# A minibinder against a Halobacillus SGNH/GDSL hydrolase

The starting design is a 73-residue minibinder with four helices, set against a helical face of an SGNH/GDSL hydrolase family protein from Halobacillus. All structures here are predicted, and every verdict on binding comes from computing on those models, not from measurement.

Target sequence: MKKIGLLLFLLLWMTGSAHVYSSEKQITALGDSIPYGYQLTPGNKQASPQAFPYLIGEKSGMAVHNLSVPGLTSGELLQELKTNKAVRKTVADSDYVLLYIGGNDLLNFLKQNDPGHGVDLEKAAPVIRNLIYNVYSTILEIDALTDGEIFIYNLYNPYPAASDQLNAPLAYINKQYQSLVQLVRHFASVTLLDAYEVFDGHPEYIIERDVHPNKKGQEKLAELGWNQLKKKL

Starting binder: MKEYDLETLTEEDAKKMSQKDIQDLIGQVMMPFDQLELIREAFDAMDALGGSSSPEDQGEALYDLIKELQENQ

Structure prediction before any mutation:
Amino acid sequence: MKKIGLLLFLLLWMTGSAHVYSSEKQITALGDSIPYGYQLTPGNKQASPQAFPYLIGEKSGMAVHNLSVPGLTSGELLQELKTNKAVRKTVADSDYVLLYIGGNDLLNFLKQNDPGHGVDLEKAAPVIRNLIYNVYSTILEIDALTDGEIFIYNLYNPYPAASDQLNAPLAYINKQYQSLVQLVRHFASVTLLDAYEVFDGHPEYIIERDVHPNKKGQEKLAELGWNQLKKKL
Amino acid sequence: MKEYDLETLTEEDAKKMSQKDIQDLIGQVMMPFDQLELIREAFDAMDALGGSSSPEDQGEALYDLIKELQENQ
Repeated sequence: MKKIGLLLFLLLWMTGSAHVYSSEKQITALGDSIPYGYQLTPGNKQASPQAFPYLIGEKSGMAVHNLSVPGLTSGELLQELKTNKAVRKTVADSDYVLLYIGGNDLLNFLKQNDPGHGVDLEKAAPVIRNLIYNVYSTILEIDALTDGEIFIYNLYNPYPAASDQLNAPLAYINKQYQSLVQLVRHFASVTLLDAYEVFDGHPEYIIERDVHPNKKGQEKLAELGWNQLKKKL
Repeated sequence: MKEYDLETLTEEDAKKMSQKDIQDLIGQVMMPFDQLELIREAFDAMDALGGSSSPEDQGEALYDLIKELQENQ
């Protein structure tokens, strides 16, 4: 084949690539082990590419900055947002923020308060109030940093076999998330994503003998987030 | 976070609050159990009555809620 034919082929390829647009918009993920994809990479030494923020990035063509930390509590996240300059800069540059937090606040309560006879709501109430206050403050810190859209997940049941004991406390918490988002929508662009409903009746979305989503569970969280985020494009 | 003396808060002071002050006041009022739902209802009612999302309207709605809560103690 003559050199002229190869050059024309390369030029056509380059012009075709110039007409393919990728999004310049950025997604930031904040939260705990769930957006990290915990247990889906060897030794948990890095966030898993199977984690829902990266799956949303693939669907949207957007860059993803995953700032999630395994084990993070709502209070620790709020403190990072107030004090960590790198986190604040990344959020300030974001067009979309995915927020998943609160599971460790409750798991830490359950570890310290034997749940063998069900959840003691009098002991849980101050933990839940503190969680909701920290989430409120976290959303407002994000809104102060960016005009971008905020997508917050509620909490799925991490122990499907214990639904009789956990349904009422989780319903209360998720009602609080709903009311909080409805209130904060008077100030900020925020959308609630119902992870509880997506996982309800689906123990196969959770890693066997674990509390974390498997690959399928991460795909369902990504689908949930993408279905709402794409409405804001 | 700024804390407010809710017994001495006046309507005029509430209507002059910045957006940040209103958000701090909301945070203070929500900490008692179940107050979040009442704050949400007050803001939804304000919006339904043609109120704007201005800090002045938000401050007035919070003031009215706070005084209603104090009267029902």

The binder's helix 2 lies across target Tyr133, Tyr136, Leu140 and Phe187. The loop after it reaches target Tyr172 and Gln176, and helix 3 runs along target Ser179, Gln182, Leu183 and His186. Each round applies one or more swaps to the current lead, which at first is this design.

## The central loop and its flanking helices

Q: Binder Asp34, in the loop between helices 2 and 3, hydrogen-bonds to target Tyr172. What does p.Asp34Glu do in round 1?

A: The modelled interface deteriorates sharply, leaving no reliable pose, and the swap is dropped. Glutamate keeps the charge but adds a methylene, which may carry the carboxylate beyond its partner.

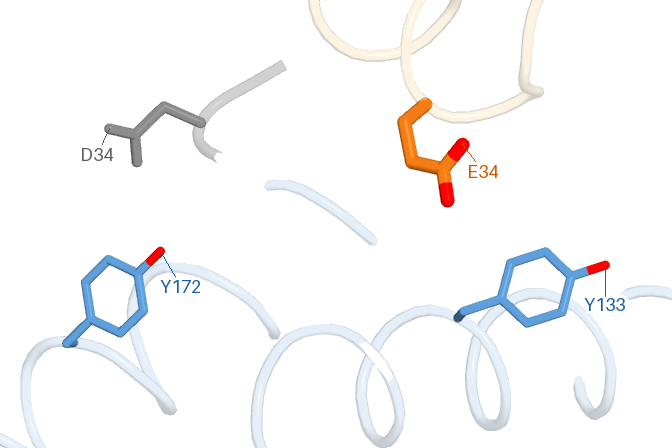
The p.Asp34Glu swap near target Tyr133 and Tyr172, with the old side chain gray, the new one orange and target residues blue. Dashes in these pictures mark polar contacts in a single prediction; the discussion ignores those that don't recur across predictions.

Q: Round 2 tries p.Ile26Val in helix 2, where the isoleucine rests against target Tyr136 and Phe187. What follows?

A: The modelled interface deteriorates badly, and the binder can no longer be placed with confidence. Valine is one carbon shorter and probably underfills the space beside the two rings. Ile26 stays.

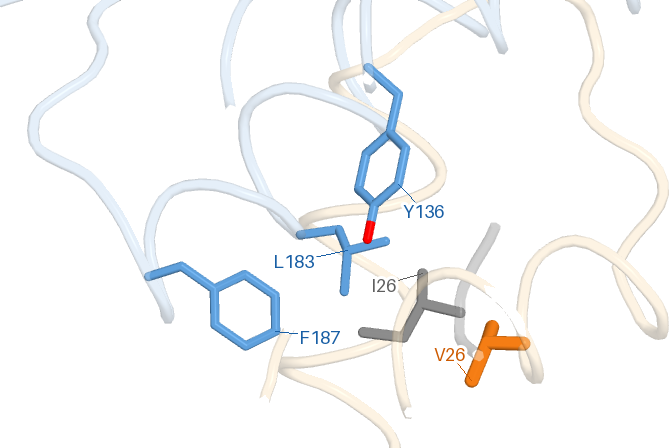
The p.Ile26Val swap with target Tyr136, Leu183 and Phe187.

Q: Round 3 combines p.Asp13Glu, p.Phe43Ala and p.Gly51Met. Binder Phe43, in helix 3, contacts target Leu183, His186 and Phe187, while Asp13 in helix 1 and Gly51 in the loop after helix 3 have no steady partner. How does the set fare?

A: A large deterioration leaves the modelled interface without a trustworthy pose, so the set is discarded. Losing the phenyl ring is a possible cause, but three simultaneous swaps cannot establish that.

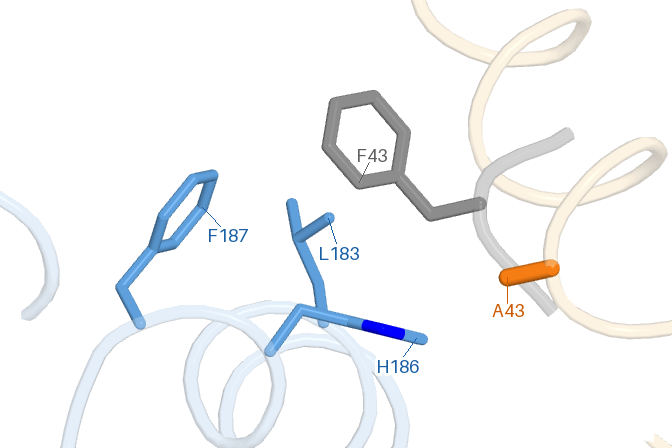
The p.Phe43Ala swap with target Leu183, His186 and Phe187.

Q: Round 4 joins p.Phe43Ala and p.Gly51Met with p.Leu36Pro. Binder Leu36, in the central loop, lies against target Gln176, Ser179 and Leu180. What happens?

A: The modelled interface improves, and this variant becomes the current lead. Pro36 meets target Tyr172 and makes a backbone hydrogen bond to Gln176. Ala43 sits against target Gln182 and Leu183, and Met51 reaches Arg185 and His186. Binder Asp34 gains a salt bridge to target Arg129, while binder Phe33 and Glu37 lose their contacts.

Proline may stiffen the loop in a way that lets helix 3 settle differently. With two swaps shared between rounds 3 and 4, their value evidently depends on what accompanies them.

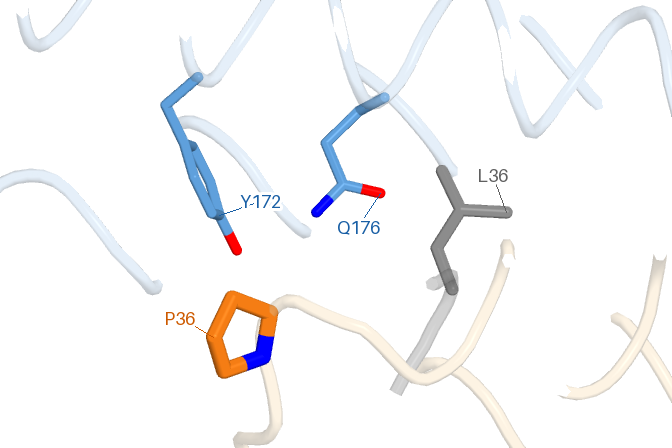
The p.Leu36Pro swap with target Tyr172 and Gln176.

## The paired faces of helices 2 and 3

Q: Round 5 brings p.Met31Ala, p.Glu37Leu and p.Ile39Glu. Binder Met31 in helix 2 touches target Tyr133, loop residue Glu37 has no steady contact, and Ile39 in helix 3 nestles against target Ile132, Ser179 and Leu180. What is the result?

A: The modelled interface deteriorates greatly, no dependable pose emerges, and none of the swaps is kept. Placing a charge against target Ile132 and Leu180 is plausibly costly, though the other changes may contribute.

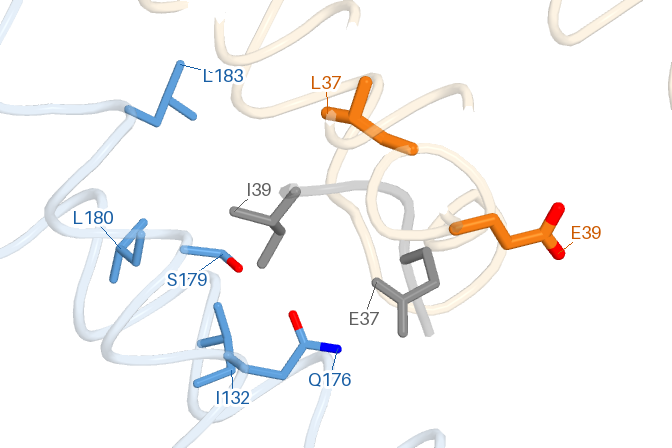
The p.Ile39Glu and p.Glu37Leu swaps with target Ile132, Gln176, Ser179, Leu180 and Leu183.

Q: Binder Ala43 contacts target Gln182 and Leu183, and Glu37 remains free. How do p.Glu37Tyr and p.Ala43Tyr perform in round 6?

A: The pair is rejected, as the modelled interface deteriorates steeply and its pose becomes uncertain. The starting design accommodates phenylalanine at 43, but the arrangement adopted in round 4 may leave too little room for a ring. Tyr37 could also be responsible.

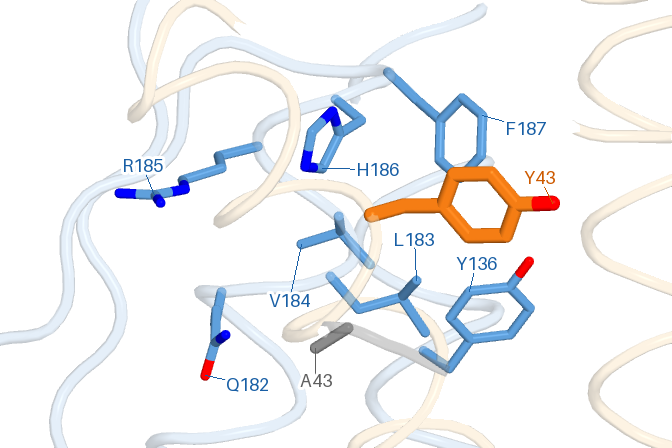
The p.Ala43Tyr swap among target Tyr136, Gln182, Leu183, His186 and Phe187.

Q: Round 7 tests p.Gln23Tyr, p.Met30Leu and p.Ile39Tyr. In helix 2, binder Gln23 has a backbone hydrogen bond with target Tyr136 and touches Leu140 and Phe187, while Met30 leans on Tyr136. Binder Ile39 still meets target Ile132, Ser179 and Leu180. What changes?

A: The modelled interface deteriorates severely, with no credible placement, and the current lead stands. Two new rings and a branched leucine may crowd a closely fitted surface, although their effects cannot be separated.

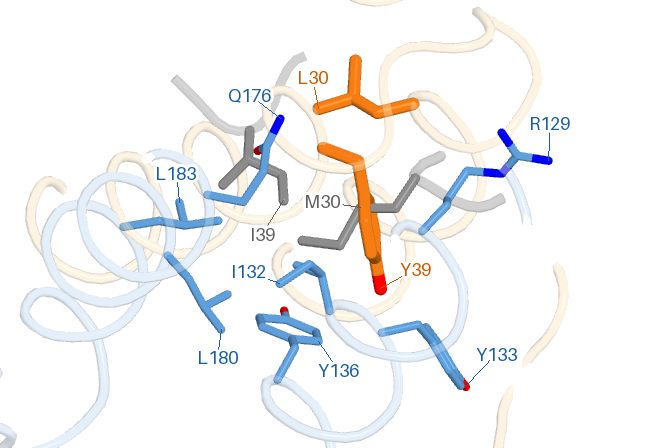
The p.Ile39Tyr and p.Met30Leu swaps with target Ile132, Tyr133, Tyr136 and Leu180.

Q: Binder Gly27 in helix 2 only grazes target Tyr133 and Tyr136, and Arg40 in helix 3 now just brushes Ser179. What comes of p.Gly27Ala with p.Arg40Gln in round 8?

A: Both swaps are carried forward, because the modelled interface improves. Ala27 lies against both target tyrosines, and Gln40 hydrogen-bonds to target Lys175, Ser179 and Gln182. Binder Met30 takes over the contact with target Tyr133 from Met31.

Alanine probably fills a small gap while steadying the helix. Glutamine can both donate and accept hydrogen bonds, and it removes a positive charge near target Lys175. Either swap, or both, could account for the gain.

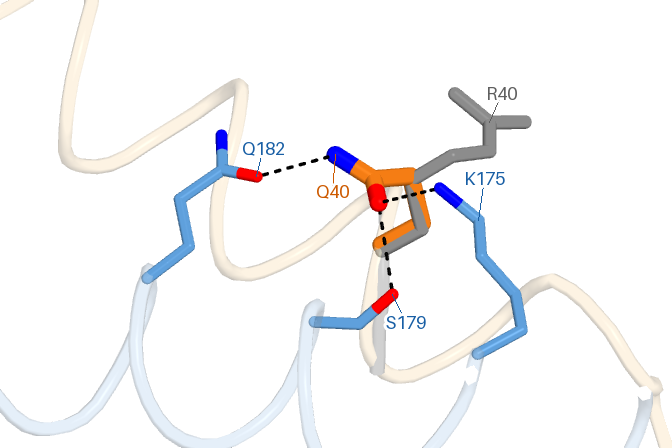
The p.Arg40Gln swap with target Lys175, Ser179 and Gln182.

## Along helix 3

Q: Round 9 pairs p.Ile39Ala with p.Asp47Trp. Binder Ile39 contacts target Ser179 and Leu180, while Asp47 hydrogen-bonds to target Gln182 and His186 and forms a salt bridge with Arg185. How does the model respond?

A: The modelled interface deteriorates heavily and loses any well-defined pose, so neither swap is retained. Alanine may leave a cavity, and tryptophan cannot reproduce the carboxylate's interactions.

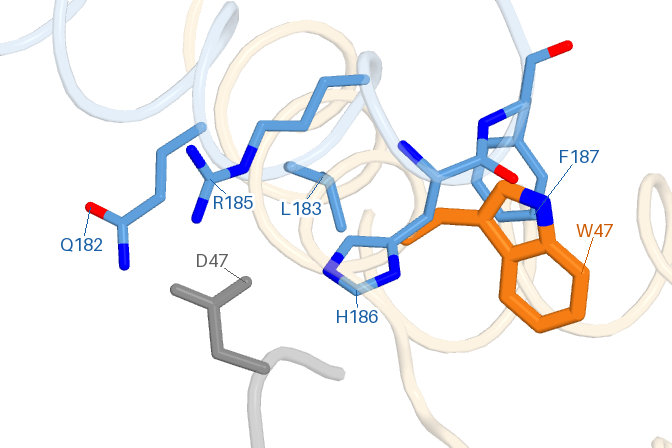
The p.Asp47Trp swap with target Gln182, Arg185 and His186.

Q: Round 10 makes only p.Asp47Leu, at the same position facing target Gln182, Arg185 and His186. What does that do?

A: Again the modelled interface deteriorates sharply, without a reliable pose, and Asp47 stays. Leucine is fairly close to aspartate in shape, so lost polar bonding is the likely cause. That loss could also explain round 9 without any help from Ala39.

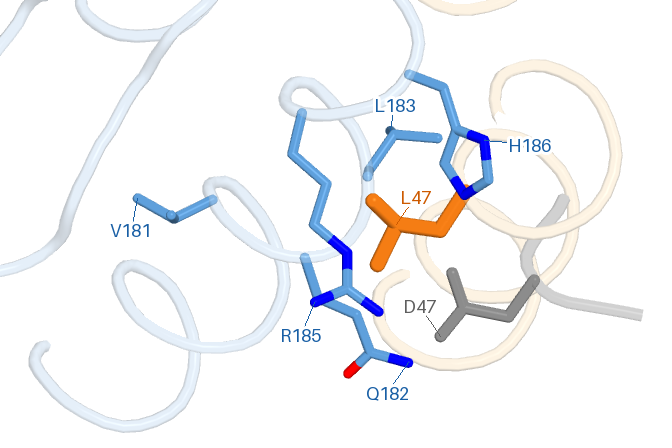
The p.Asp47Leu swap with target Gln182, Arg185 and His186.

Q: Binder Ala42 touches target Leu183. What is the effect of p.Ala42Leu in round 11?

A: With this single swap the modelled interface improves, giving a new current lead. Leu42 has the same partner and probably covers more of its nonpolar surface. Binder Met31 regains target Tyr133, and Ile39 regains Ile132. Binder Pro36 trades its earlier contacts for a backbone hydrogen bond to target Tyr172.

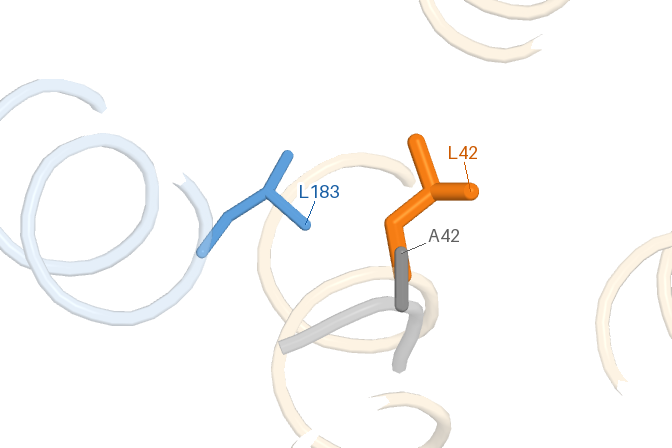
The p.Ala42Leu swap with target Leu183.

## Loops, edges and helix faces

Q: Round 12 alters two loops through p.Pro36Ala and p.Gly50Leu. Binder Pro36 bonds through its backbone to target Tyr172, and Gly50 makes only glancing contact with His186. What results?

A: The modelled interface deteriorates markedly, and both swaps are dropped. Ala36 keeps the backbone bond, but Leu50 finds no steady partner and binder Met51 loses target Arg185 and His186. Glycine may permit a turn that positions Met51, though losing proline's rigidity could matter too.

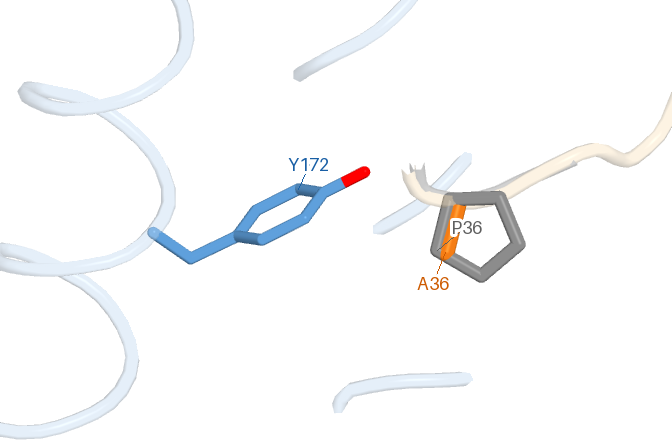
The p.Pro36Ala swap with target Tyr172.

Q: Round 13 applies p.Asp13Glu, p.Ile22Val and p.Glu56Ala. Binder Ile22 in helix 2 contacts target Phe187, whereas Asp13 in helix 1 and Glu56 in helix 4 have no lasting contact. What happens?

A: The modelled interface holds about level, and the current lead is retained. Val22 still reaches target Phe187, and the other two positions remain unengaged. Position 22 seems more tolerant of trimming than position 26 is in round 2.

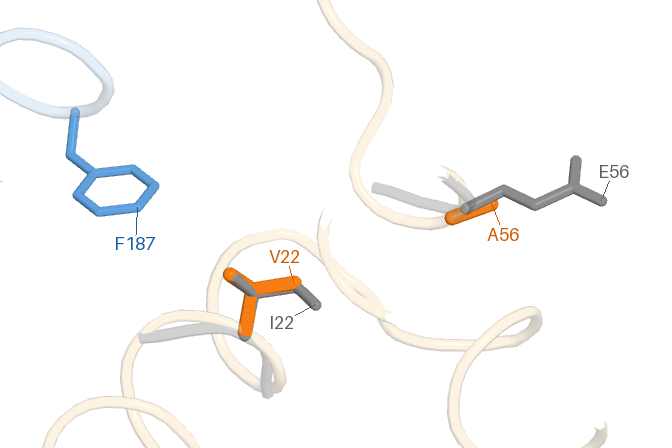
The p.Ile22Val and p.Glu56Ala swaps, with target Phe187.

Q: Binder Ala27 lies against target Tyr133 and Tyr136, and Ala43 against Gln182 and Leu183. How do p.Ala27Trp and p.Ala43Ser fare in round 14?

A: The modelled interface deteriorates by a wide margin, and both alanines stay. Trp27 adds target Ile132, while Ser43 gives up Leu183 and hydrogen-bonds to Arg185 and His186. However, binder Ile26 loses target Tyr136 and Leu183, and Met30 loses Tyr133. The indole may prop helix 2 away, or serine may shift helix 3. New contacts do not necessarily repay those they displace.

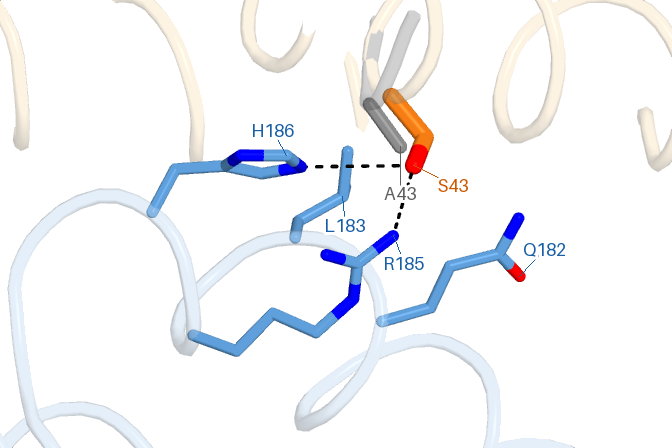
The p.Ala43Ser swap with target Gln182, Leu183, Arg185 and His186.

Q: Round 15 makes p.Lys16Ala in helix 1 and p.Lys67Glu in helix 4. Neither lysine steadily touches the target. What follows?

A: The modelled interface is essentially unchanged, and the swaps are not adopted. Neither replacement makes steady contact, which probably explains the indifference to charge here.

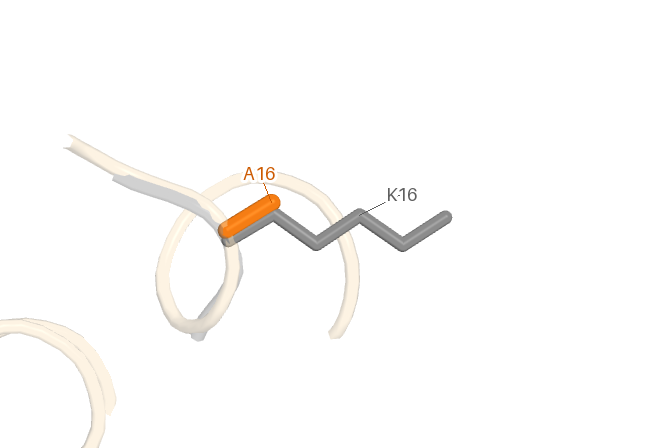
The p.Lys16Ala swap, with no target residue close enough to be drawn.

## The whole interface

The best design overall comes from round 11 and carries p.Gly27Ala, p.Leu36Pro, p.Arg40Gln, p.Ala42Leu, p.Phe43Ala and p.Gly51Met. Its modelled interface is confidently predicted and greatly improved over the start.

Final binder: MKEYDLETLTEEDAKKMSQKDIQDLIAQVMMPFDQPELIQELADAMDALGMSSSPEDQGEALYDLIKELQENQ

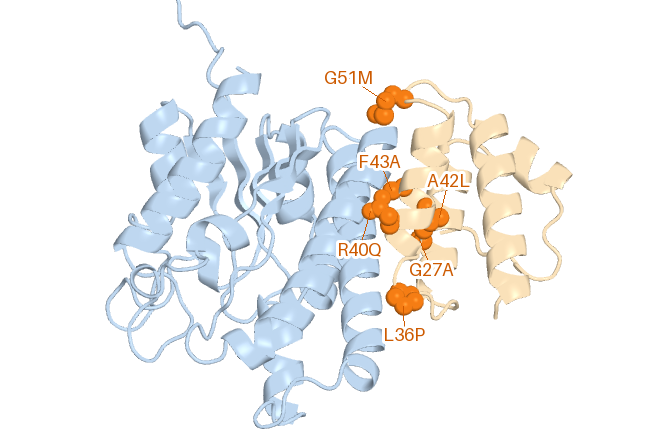
The whole final complex, with the target pale blue, the binder pale orange and side chains that differ from the start as orange spheres.

The predictions favor closely fitted nonpolar side chains over the target's Tyr133, Tyr136, Leu183 and Phe187. On the binder, that means isoleucine at 26 and leucine at 42, supported by small alanines at 27 and 43 and methionines at 30 and 31. Binder Ile39 covers target Ile132 and Leu180, although it is never tested alone.

Around this core, the models favor polar partners: binder Asp34 for target Arg129, Gln40 for Lys175, Ser179 and Gln182, and Asp47 for Gln182 and His186. The preferred loops contain Pro36 and Gly50, with Met51 reaching target Arg185 and His186.

The clearest changes to avoid are lengthening Asp34 or shortening Ile26, both tested in the starting design, and making position 47 nonpolar. Combinations that add rings at 23, 27, 39 or 43, or a charge at 39, are also disfavored, while the positions sampled in helices 1 and 4 appear to matter little to predicted binding.